The target is a Rap1a immunity protein domain-containing protein from Sphingomonas.

Target sequence: MWIALALIQAVSAPLPAGVEDDLTCLAIIAATANKAPPQEQSGLQGGFMYFMGRIDHAAPGFDYPAHLVRLIDDAEGNTKIQAARPRCVAKLREISGSLAKWGEHLQKRNQK

Starting minibinder: GESFREEILRNFRRIFRNALRIMLRILEEYPEDDPEDLEEYFAFFAGEEGPEFREFFSRFLRRMYRFMRENFGPEELEEFLLSD

Modelled complex:
Amino acid sequence: MWIALALIQAVSAPLPAGVEDDLTCLAIIAATANKAPPQEQSGLQGGFMYFMGRIDHAAPGFDYPAHLVRLIDDAEGNTKIQAARPRCVAKLREISGSLAKWGEHLQKRNQK
Amino acid sequence: GESFREEILRNFRRIFRNALRIMLRILEEYPEDDPEDLEEYFAFFAGEEGPEFREFFSRFLRRMYRFMRENFGPEELEEFLLSD
């Protein structure tokens, strides 16, 4: 019984809830961060760390490169990434005050 | 030229490396054995984002700190952070 359930879970187990959505937001940040104005870089960096923190909490040991390649190479991957953009931006706006304060604090430390 | 996949992975690596640099700057002020000082950083932001954001970000920082302690000496960490 338990061996058959373990094999089924190992072969077909989905990612924990929200991980695919958060990974998509990481992909959006990675695709656009180097093109963003300098004043937005700290917020995008903070958003990157935020989404990674959520994934790391839900799926410890998550293989980011392997799953990014999987997402990008999926026939619907680019569509999924672009469709997720409004949700990712809304989440970043929701936490933007904290990200901006965090970014400013870290910039001051890097100057010393 | 560089494919879309290669660009995404290169940018991901660069942003991740910047996250490690940020962690090093934070940890210069907070000794490795005192996680309460990291909570002081998060208390600075707690009034705006609530405990869920603070919990996830704190877990990420602690795990990145542990990862760096377990896998890098100072020279190896410097080489990793300087690579592009």

All structures and binding outcomes here come from a model, and none has been measured.

## Mutant 1: Phe4Arg

Phe4, in the binder's first helix, packs against target Ile72. Judged against the parent, meaning the best design so far, the predicted effect of Phe4Arg on binding is neutral. Arg4 leaves Ile72 and only grazes target Asn78, which suggests that the ring's contact is dispensable. The starting design remains the parent.

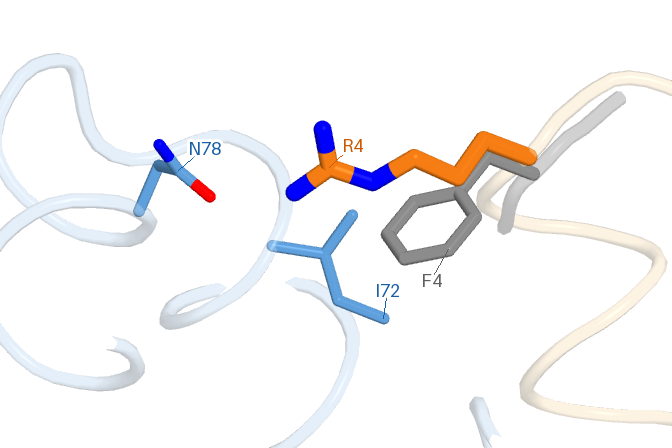
Binder Phe4Arg with target Ile72 and Asn78, showing the old side chain in gray, the new one in orange and target residues in blue. Each close-up shows one of several predicted models, with close polar atoms joined by dashes; the text counts only contacts that most of the models share.

## Mutant 2: Leu9His

Binder Leu9, further along helix 1, rests on target Leu68 and Val69. In the presence of Leu9His, predicted binding appears diminished. The model cannot place this mutant with confidence. A polar imidazole is probably a poor partner for these aliphatic side chains, and Leu9 stays.

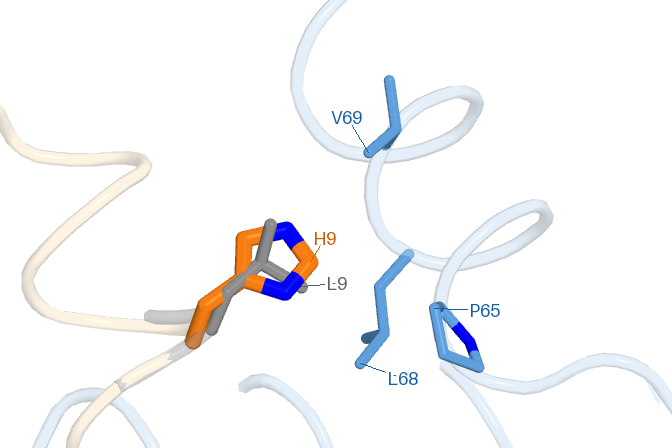
Binder Leu9His with target Pro65, Leu68 and Val69.

## Mutant 3: Phe56Tyr

Phe56, in binder helix 3, lies against target Arg54 and His57. Phe56Tyr makes predicted binding about the same. Tyr56 keeps only the His57 contact, and some packing elsewhere is rearranged. The added hydroxyl brings no evident benefit here, and the parent is unchanged.

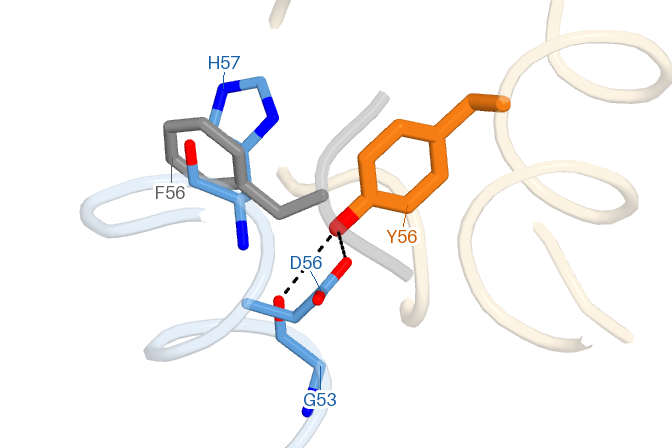
Binder Phe56Tyr with target Gly53, Asp56 and His57, the old binder laid onto the new pose.

## Mutant 4: Asn18Tyr

Binder Asn18, in helix 1, makes only glancing contact with target Gln45. The computed effect of Asn18Tyr on binding is a reduction, and no reliable pose emerges. So light a contact does not explain the loss, though a bulky ring may lack room here. Asn18 is retained.

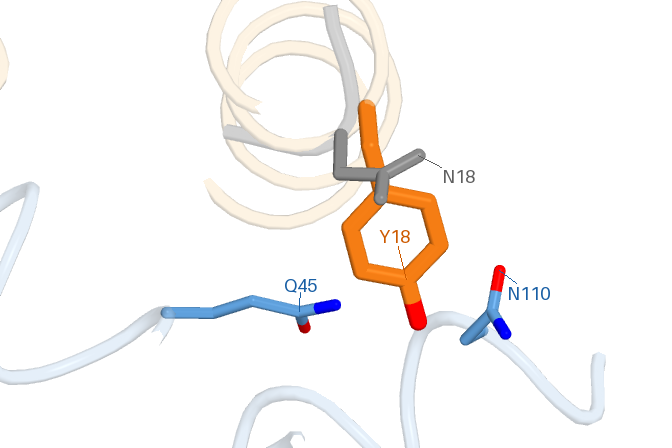
Binder Asn18Tyr with target Gln45 and Asn110.

## Mutant 5: Phe44Trp/Phe57Val

Phe44, in binder helix 2, touches target Lys101, while Phe57, in helix 3, sits on target Met49 and Trp102. With Phe44Trp/Phe57Val, modelled binding appears unaffected. Trp44 meets target His105 instead, and the shorter Val57 holds Trp102 but loses Met49. Both substitutions keep hydrophobic character and may simply be tolerated, although opposing effects could cancel. Neither is kept.

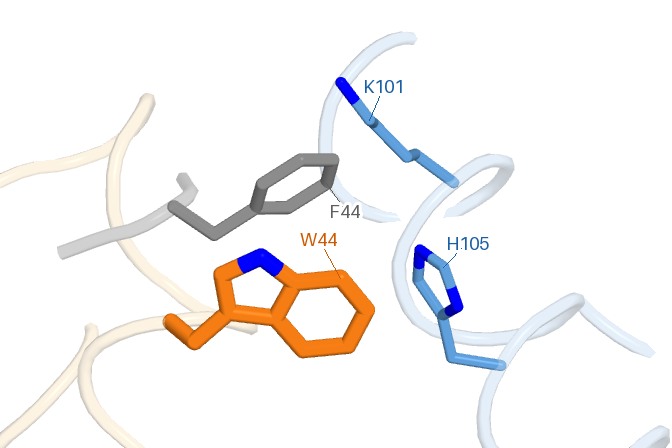
Binder Phe44Trp with target Lys101 and His105.

## Mutant 6: Phe56Met

This substitution puts a flexible thioether in place of the helix 3 ring that touches target Arg54 and His57. Phe56Met leaves predicted binding essentially no different. Met56 packs on His57 alone, while binder Phe44 picks up target Ser98 and Trp102. An aromatic ring seems unnecessary at position 56 in this parent, which carries on unchanged.

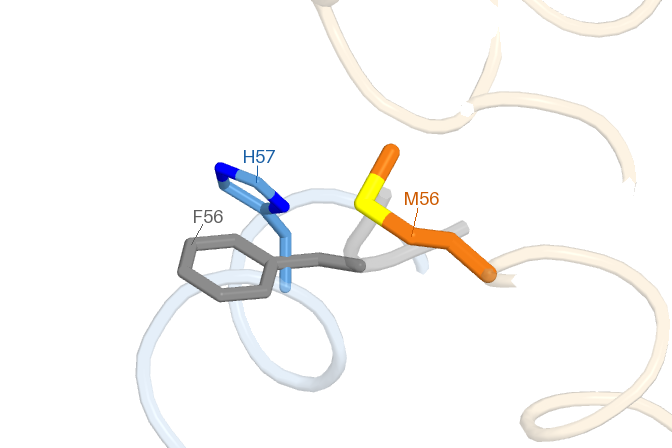
Binder Phe56Met with target His57, the old binder laid onto the new pose.

## Mutant 7: Ala19Thr

Ala19, in binder helix 1, sets its methyl against target Met49. The predicted effect of Ala19Thr is neutral. Thr19 makes the same contact and adds none, so the site seems to accept a slightly larger residue without rewarding it. Ala19 stays.

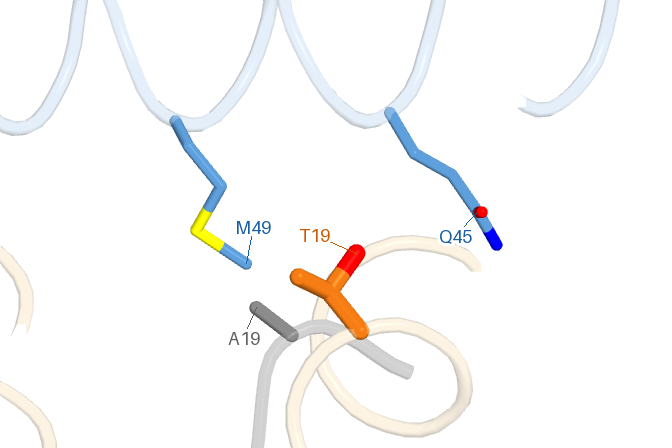
Binder Ala19Thr with target Gln45 and Met49.

## Mutant 8: Phe53Ala/Phe60His

In binder helix 3, Phe53 contacts target Tyr50, and Phe60 covers target Met49, Met52 and Gly53. In the presence of Phe53Ala/Phe60His, computed binding appears about the same.

The pose shifts, however. Ala53 has no steady contact, and His60 packs on target Met52 and Asp56, hydrogen bonding to the latter. Binder Glu40 gains a salt bridge to target Lys101, and binder Asn18 a hydrogen bond to target Gln45. These may offset the lost aromatic packing. The pair is not adopted.

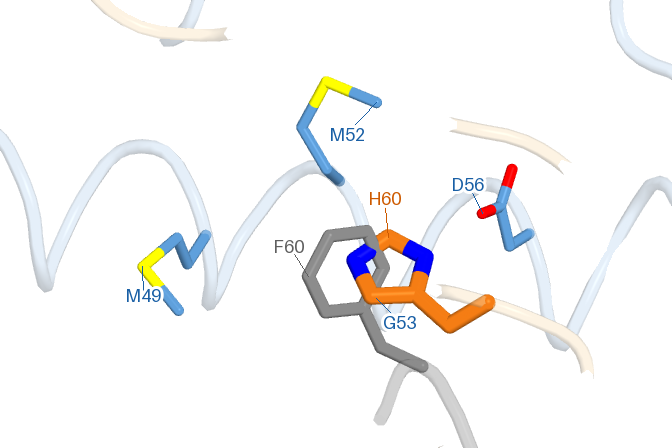
Binder Phe60His with target Met49, Met52, Gly53 and Asp56.

## Mutant 9: Arg5Tyr/Glu48Met

Arg5, in binder helix 1, packs on target Val69 and forms a salt bridge with target Asp73. Binder Glu48, in a loop, just brushes target Ser98. Arg5Tyr/Glu48Met makes predicted binding weaker, leaving the pose uncertain. Tyrosine cannot replace the charge pairing with Asp73, which is a plausible cause, but neither substitution is tested alone. Both are dropped.

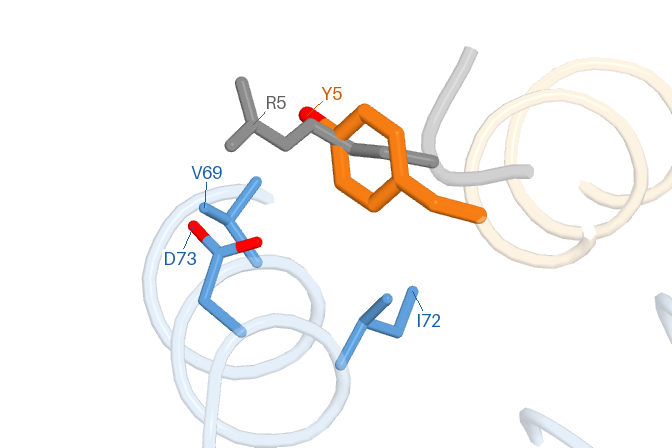
Binder Arg5Tyr with target Val69, Ile72 and Asp73.

## Mutant 10: Phe12Lys

Binder Phe12, in helix 1, sits among target Phe48, Met52, Tyr64 and Leu68. The modelled effect of Phe12Lys on binding is a reduction, with no dependable placement of the binder. Lysine probably loses the ring's packing while bringing a charge into a nonpolar site, where shedding water is costly. Phe12 remains.

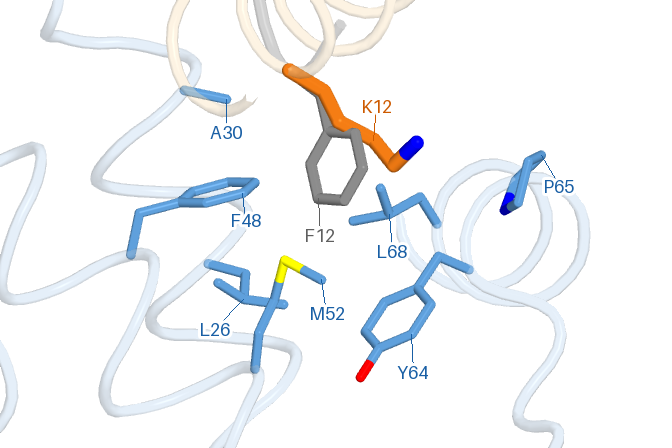
Binder Phe12Lys with target residues including Phe48, Met52, Tyr64 and Leu68.

## Mutant 11: Ala46Leu/Phe56Tyr

Ala46, in binder helix 2, has no consistent target contact, and binder Phe56 lies on target Arg54 and His57. With Ala46Leu/Phe56Tyr, predicted binding appears enhanced, and this mutant becomes the parent.

Leu46 lightly touches target Trp102, and Tyr56 now spans target Tyr50, Gly53, Arg54 and His57. Binder Ile22 gains Trp102, while binder Tyr41 loses its packing on target Trp102, His105 and Arg109. Because Phe56Tyr alone is neutral, Leu46 seems necessary, perhaps by reseating the helices. Whether it would suffice alone is untested.

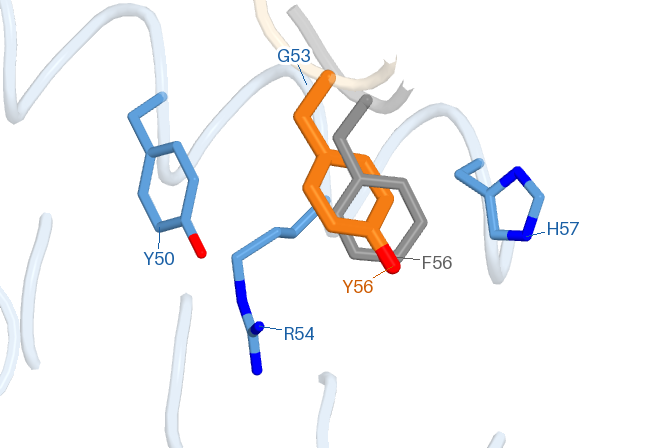
Binder Phe56Tyr with target Tyr50, Gly53, Arg54 and His57.

## Mutant 12: Phe60His

In the new parent, binder Phe60 packs against target Met49 and Met52. Phe60His makes predicted binding far weaker, and the model settles on no trustworthy pose. Histidine likely covers the methionines poorly. It is tolerated in mutant 8, but with Phe53Ala, a different parent and a shifted pose, so compensation may depend on that setting. Phe60 stays.

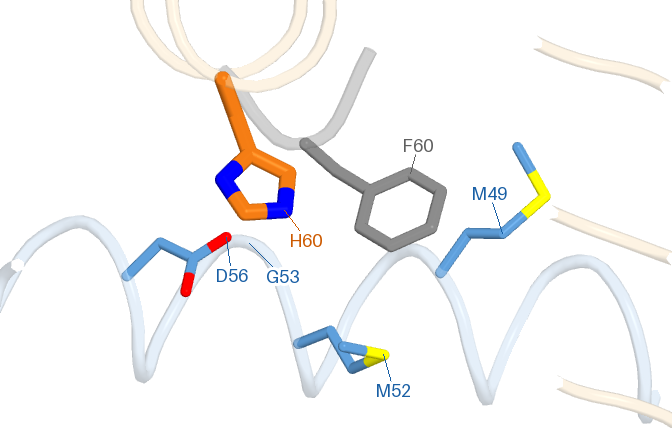
Binder Phe60His with target Met49, Met52, Gly53 and Asp56, the mutant laid onto the earlier design's pose.

## Mutant 13: Ile15Leu/Arg59Tyr

Ile15, in binder helix 1, packs on target Phe48 and makes a backbone hydrogen bond with target Gln45. Arg59, in binder helix 3, packs against target His57 and hydrogen bonds to it. The predicted effect of Ile15Leu/Arg59Tyr is an improvement, and both pass into the parent.

Leu15 keeps the old contacts and adds packing on Gln45. Tyr59 rests on His57 without the hydrogen bond, and binder Glu49 gains a salt bridge to target Lys101. Leucine's different branching may fit better, or the ring may suit the imidazole, but their contributions cannot be separated.

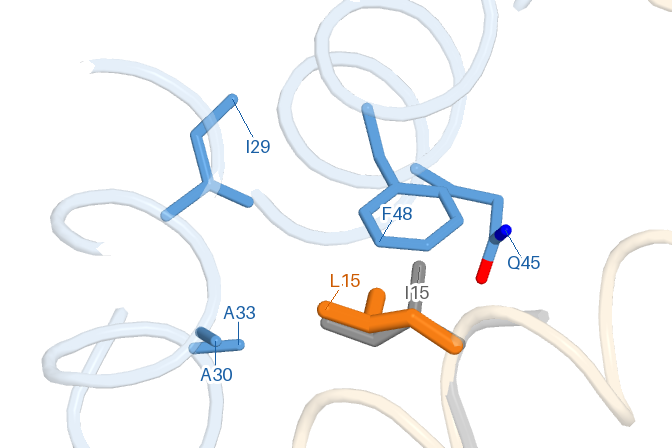
Binder Ile15Leu with target Ile29, Ala30, Ala33, Gln45 and Phe48.

## Mutant 14: Glu49Val

Binder Glu49, in the loop between helices 2 and 3, packs on target Ser98 and Lys101, with a hydrogen bond to the first and a salt bridge to the second. In the presence of Glu49Val, computed binding appears enhanced, so Val49 is carried forward.

Valine keeps only the packing on Ser98, but the backbone of binder Gly50 now hydrogen bonds to that serine, and binder Phe53 reaches target Ile95. The smaller side chain may let the loop settle closer, outweighing polar contacts that had to compete with water.

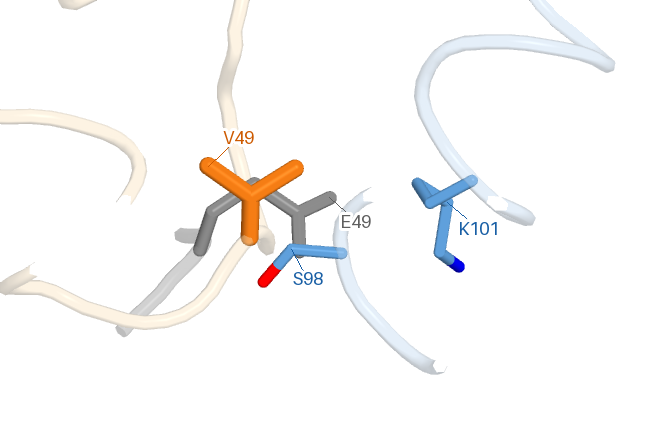
Binder Glu49Val with target Ser98 and Lys101.

## Mutant 15: Ala19Ser

Binder Ala19 still rests on target Met49. Ala19Ser makes no real difference to predicted binding. Ser19 keeps that contact and hydrogen bonds to target Gln45, while binder Glu52 comes near the like-charged target Glu94. The new bond may only repay the cost of desolvating the hydroxyl. As with threonine, nothing is gained, and alanine is retained.

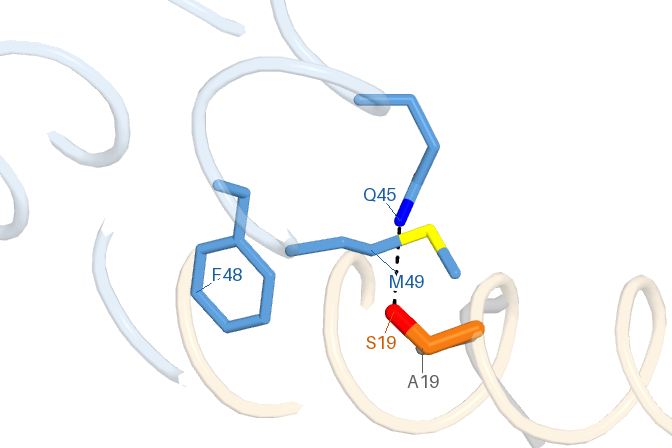
Binder Ala19Ser with target Gln45, Phe48 and Met49.

## Mutant 16: Phe60Trp

Here an indole replaces the binder's phenyl ring on target Met49 and Met52. The modelled effect of Phe60Trp on binding is a reduction. Trp60 touches both methionines, but binder Ile22 loses Met49, binder Phe57 loses target Gly46, and binder Glu52 again approaches target Glu94. The larger ring probably disturbs neighboring packing, so size seems to matter along with hydrophobicity. The parent keeps Phe60.

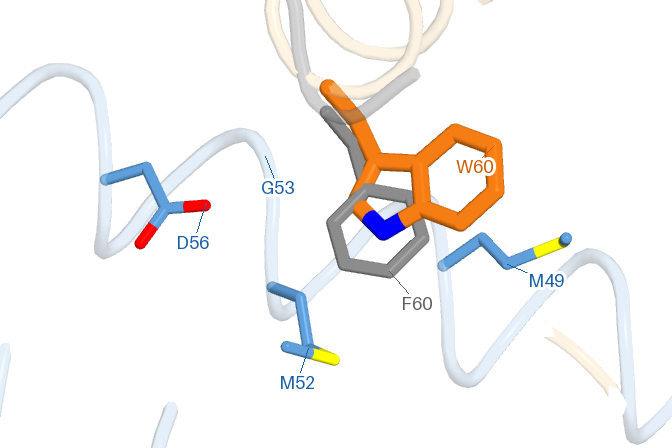
Binder Phe60Trp with target Met49, Met52, Gly53 and Asp56.

## Mutant 17: Phe57Met

Binder Phe57 contacts target Gly46, Met49 and Trp102 from helix 3. With Phe57Met, predicted binding appears enhanced, and the mutant becomes the parent.

Met57 preserves these contacts, while binder Ile26 and Phe45 gain packing on Trp102, and Phe45 also reaches target His105. A flexible chain may let its neighbors close around the tryptophan. Unlike the valine in mutant 5, it also still reaches Met49.

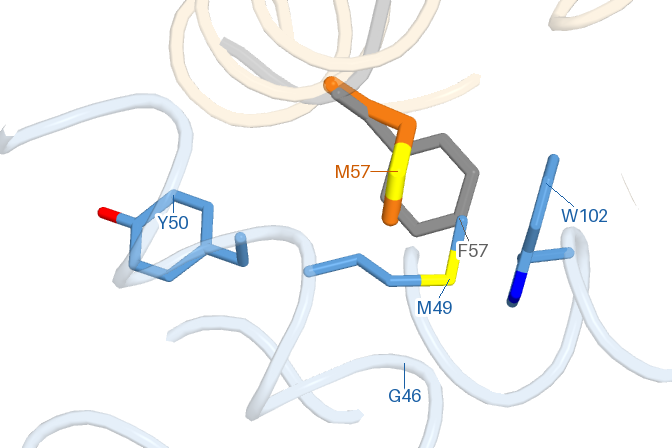
Binder Phe57Met with target Gly46, Met49, Tyr50 and Trp102.

## Mutant 18: Glu29Asp

Glu29, late in binder helix 1, forms a salt bridge with target Arg109. Glu29Asp leaves computed binding much the same. The shorter Asp29 hardly reaches the arginine, and binder Phe4 loses target Ile81. The salt bridge probably contributes little, and the parent is unchanged.

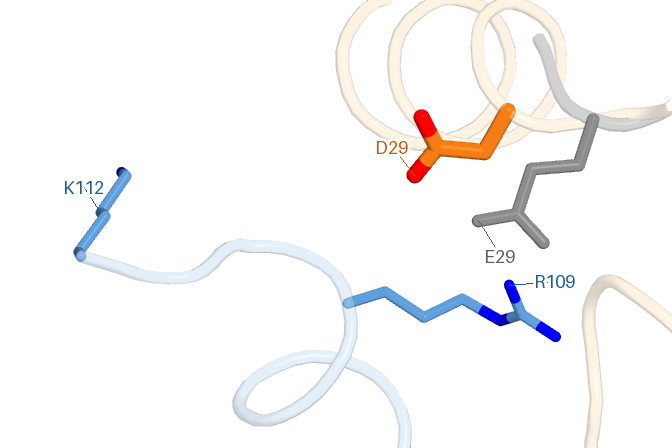
Binder Glu29Asp with target Arg109 and Lys112.

## Mutant 19: Ser83Gln

Binder Ser83, near the C-terminus in helix 4, makes no lasting contact with the target. The predicted effect of Ser83Gln is neutral. Gln83 finds no partner either, consistent with a position outside the interface, and it is not kept.

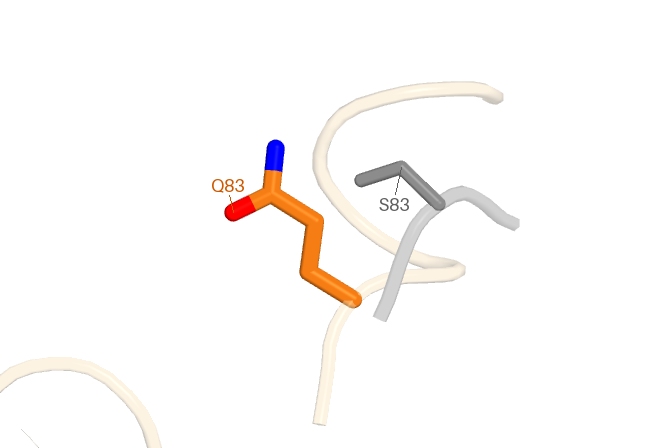
Binder Ser83Gln, with no target residue close enough to be drawn.

## The resulting design

The best design overall is mutant 17, which carries Ile15Leu/Ala46Leu/Glu49Val/Phe56Tyr/Phe57Met/Arg59Tyr relative to the start. Its predicted binding is far better than the starting design's, and its interface is modelled with confidence.

Final sequence: GESFREEILRNFRRLFRNALRIMLRILEEYPEDDPEDLEEYFAFFLGEVGPEFREYMSYFLRRMYRFMRENFGPEELEEFLLSD

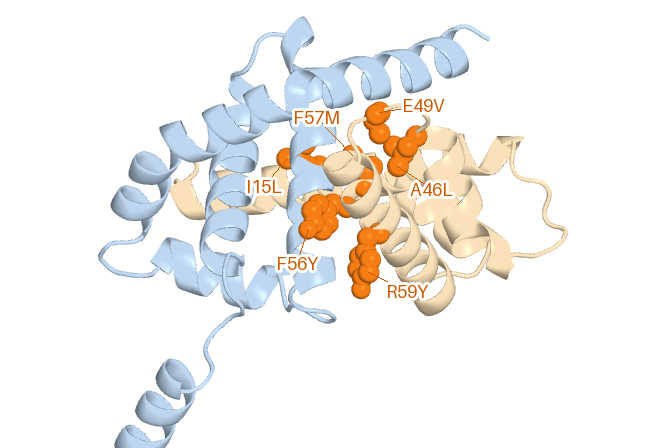
The final complex, with the target in pale blue, the binder in pale orange and side chains that differ from the start as orange spheres.

## What this target wants

The predictions favor well-fitted nonpolar side chains along helix 1. Binder Phe12 sits among target Phe48, Met52, Tyr64 and Leu68, with binder Leu9 on target Val69 and binder Leu15 on target Phe48 and Gln45. A small residue suffices at binder position 19. Binder Arg5, paired with target Asp73, is worth keeping, though it is only tested in a double mutant.

On helix 3, they favor phenylalanine at binder position 60, over target Met49 and Met52, and flexible methionine at 57, against target Met49 and Trp102. That tryptophan also gathers binder Ile22, Ile26, Phe45, Leu46 and Phe53. Binder Tyr56 and Tyr59 lie against target His57, though each arrives with a second substitution. In the loop, valine is preferred to glutamate at binder position 49, beside target Ser98.

The predictions argue against histidine at binder position 9, lysine at 12, tyrosine at 18, and tryptophan or a lone histidine substitution at 60. Binder positions 4, 29 and 83 tolerate the changes tried. Overall, the modelled gains tend to accompany better packing, while an individual hydrogen bond or salt bridge is a poor guide to the outcome.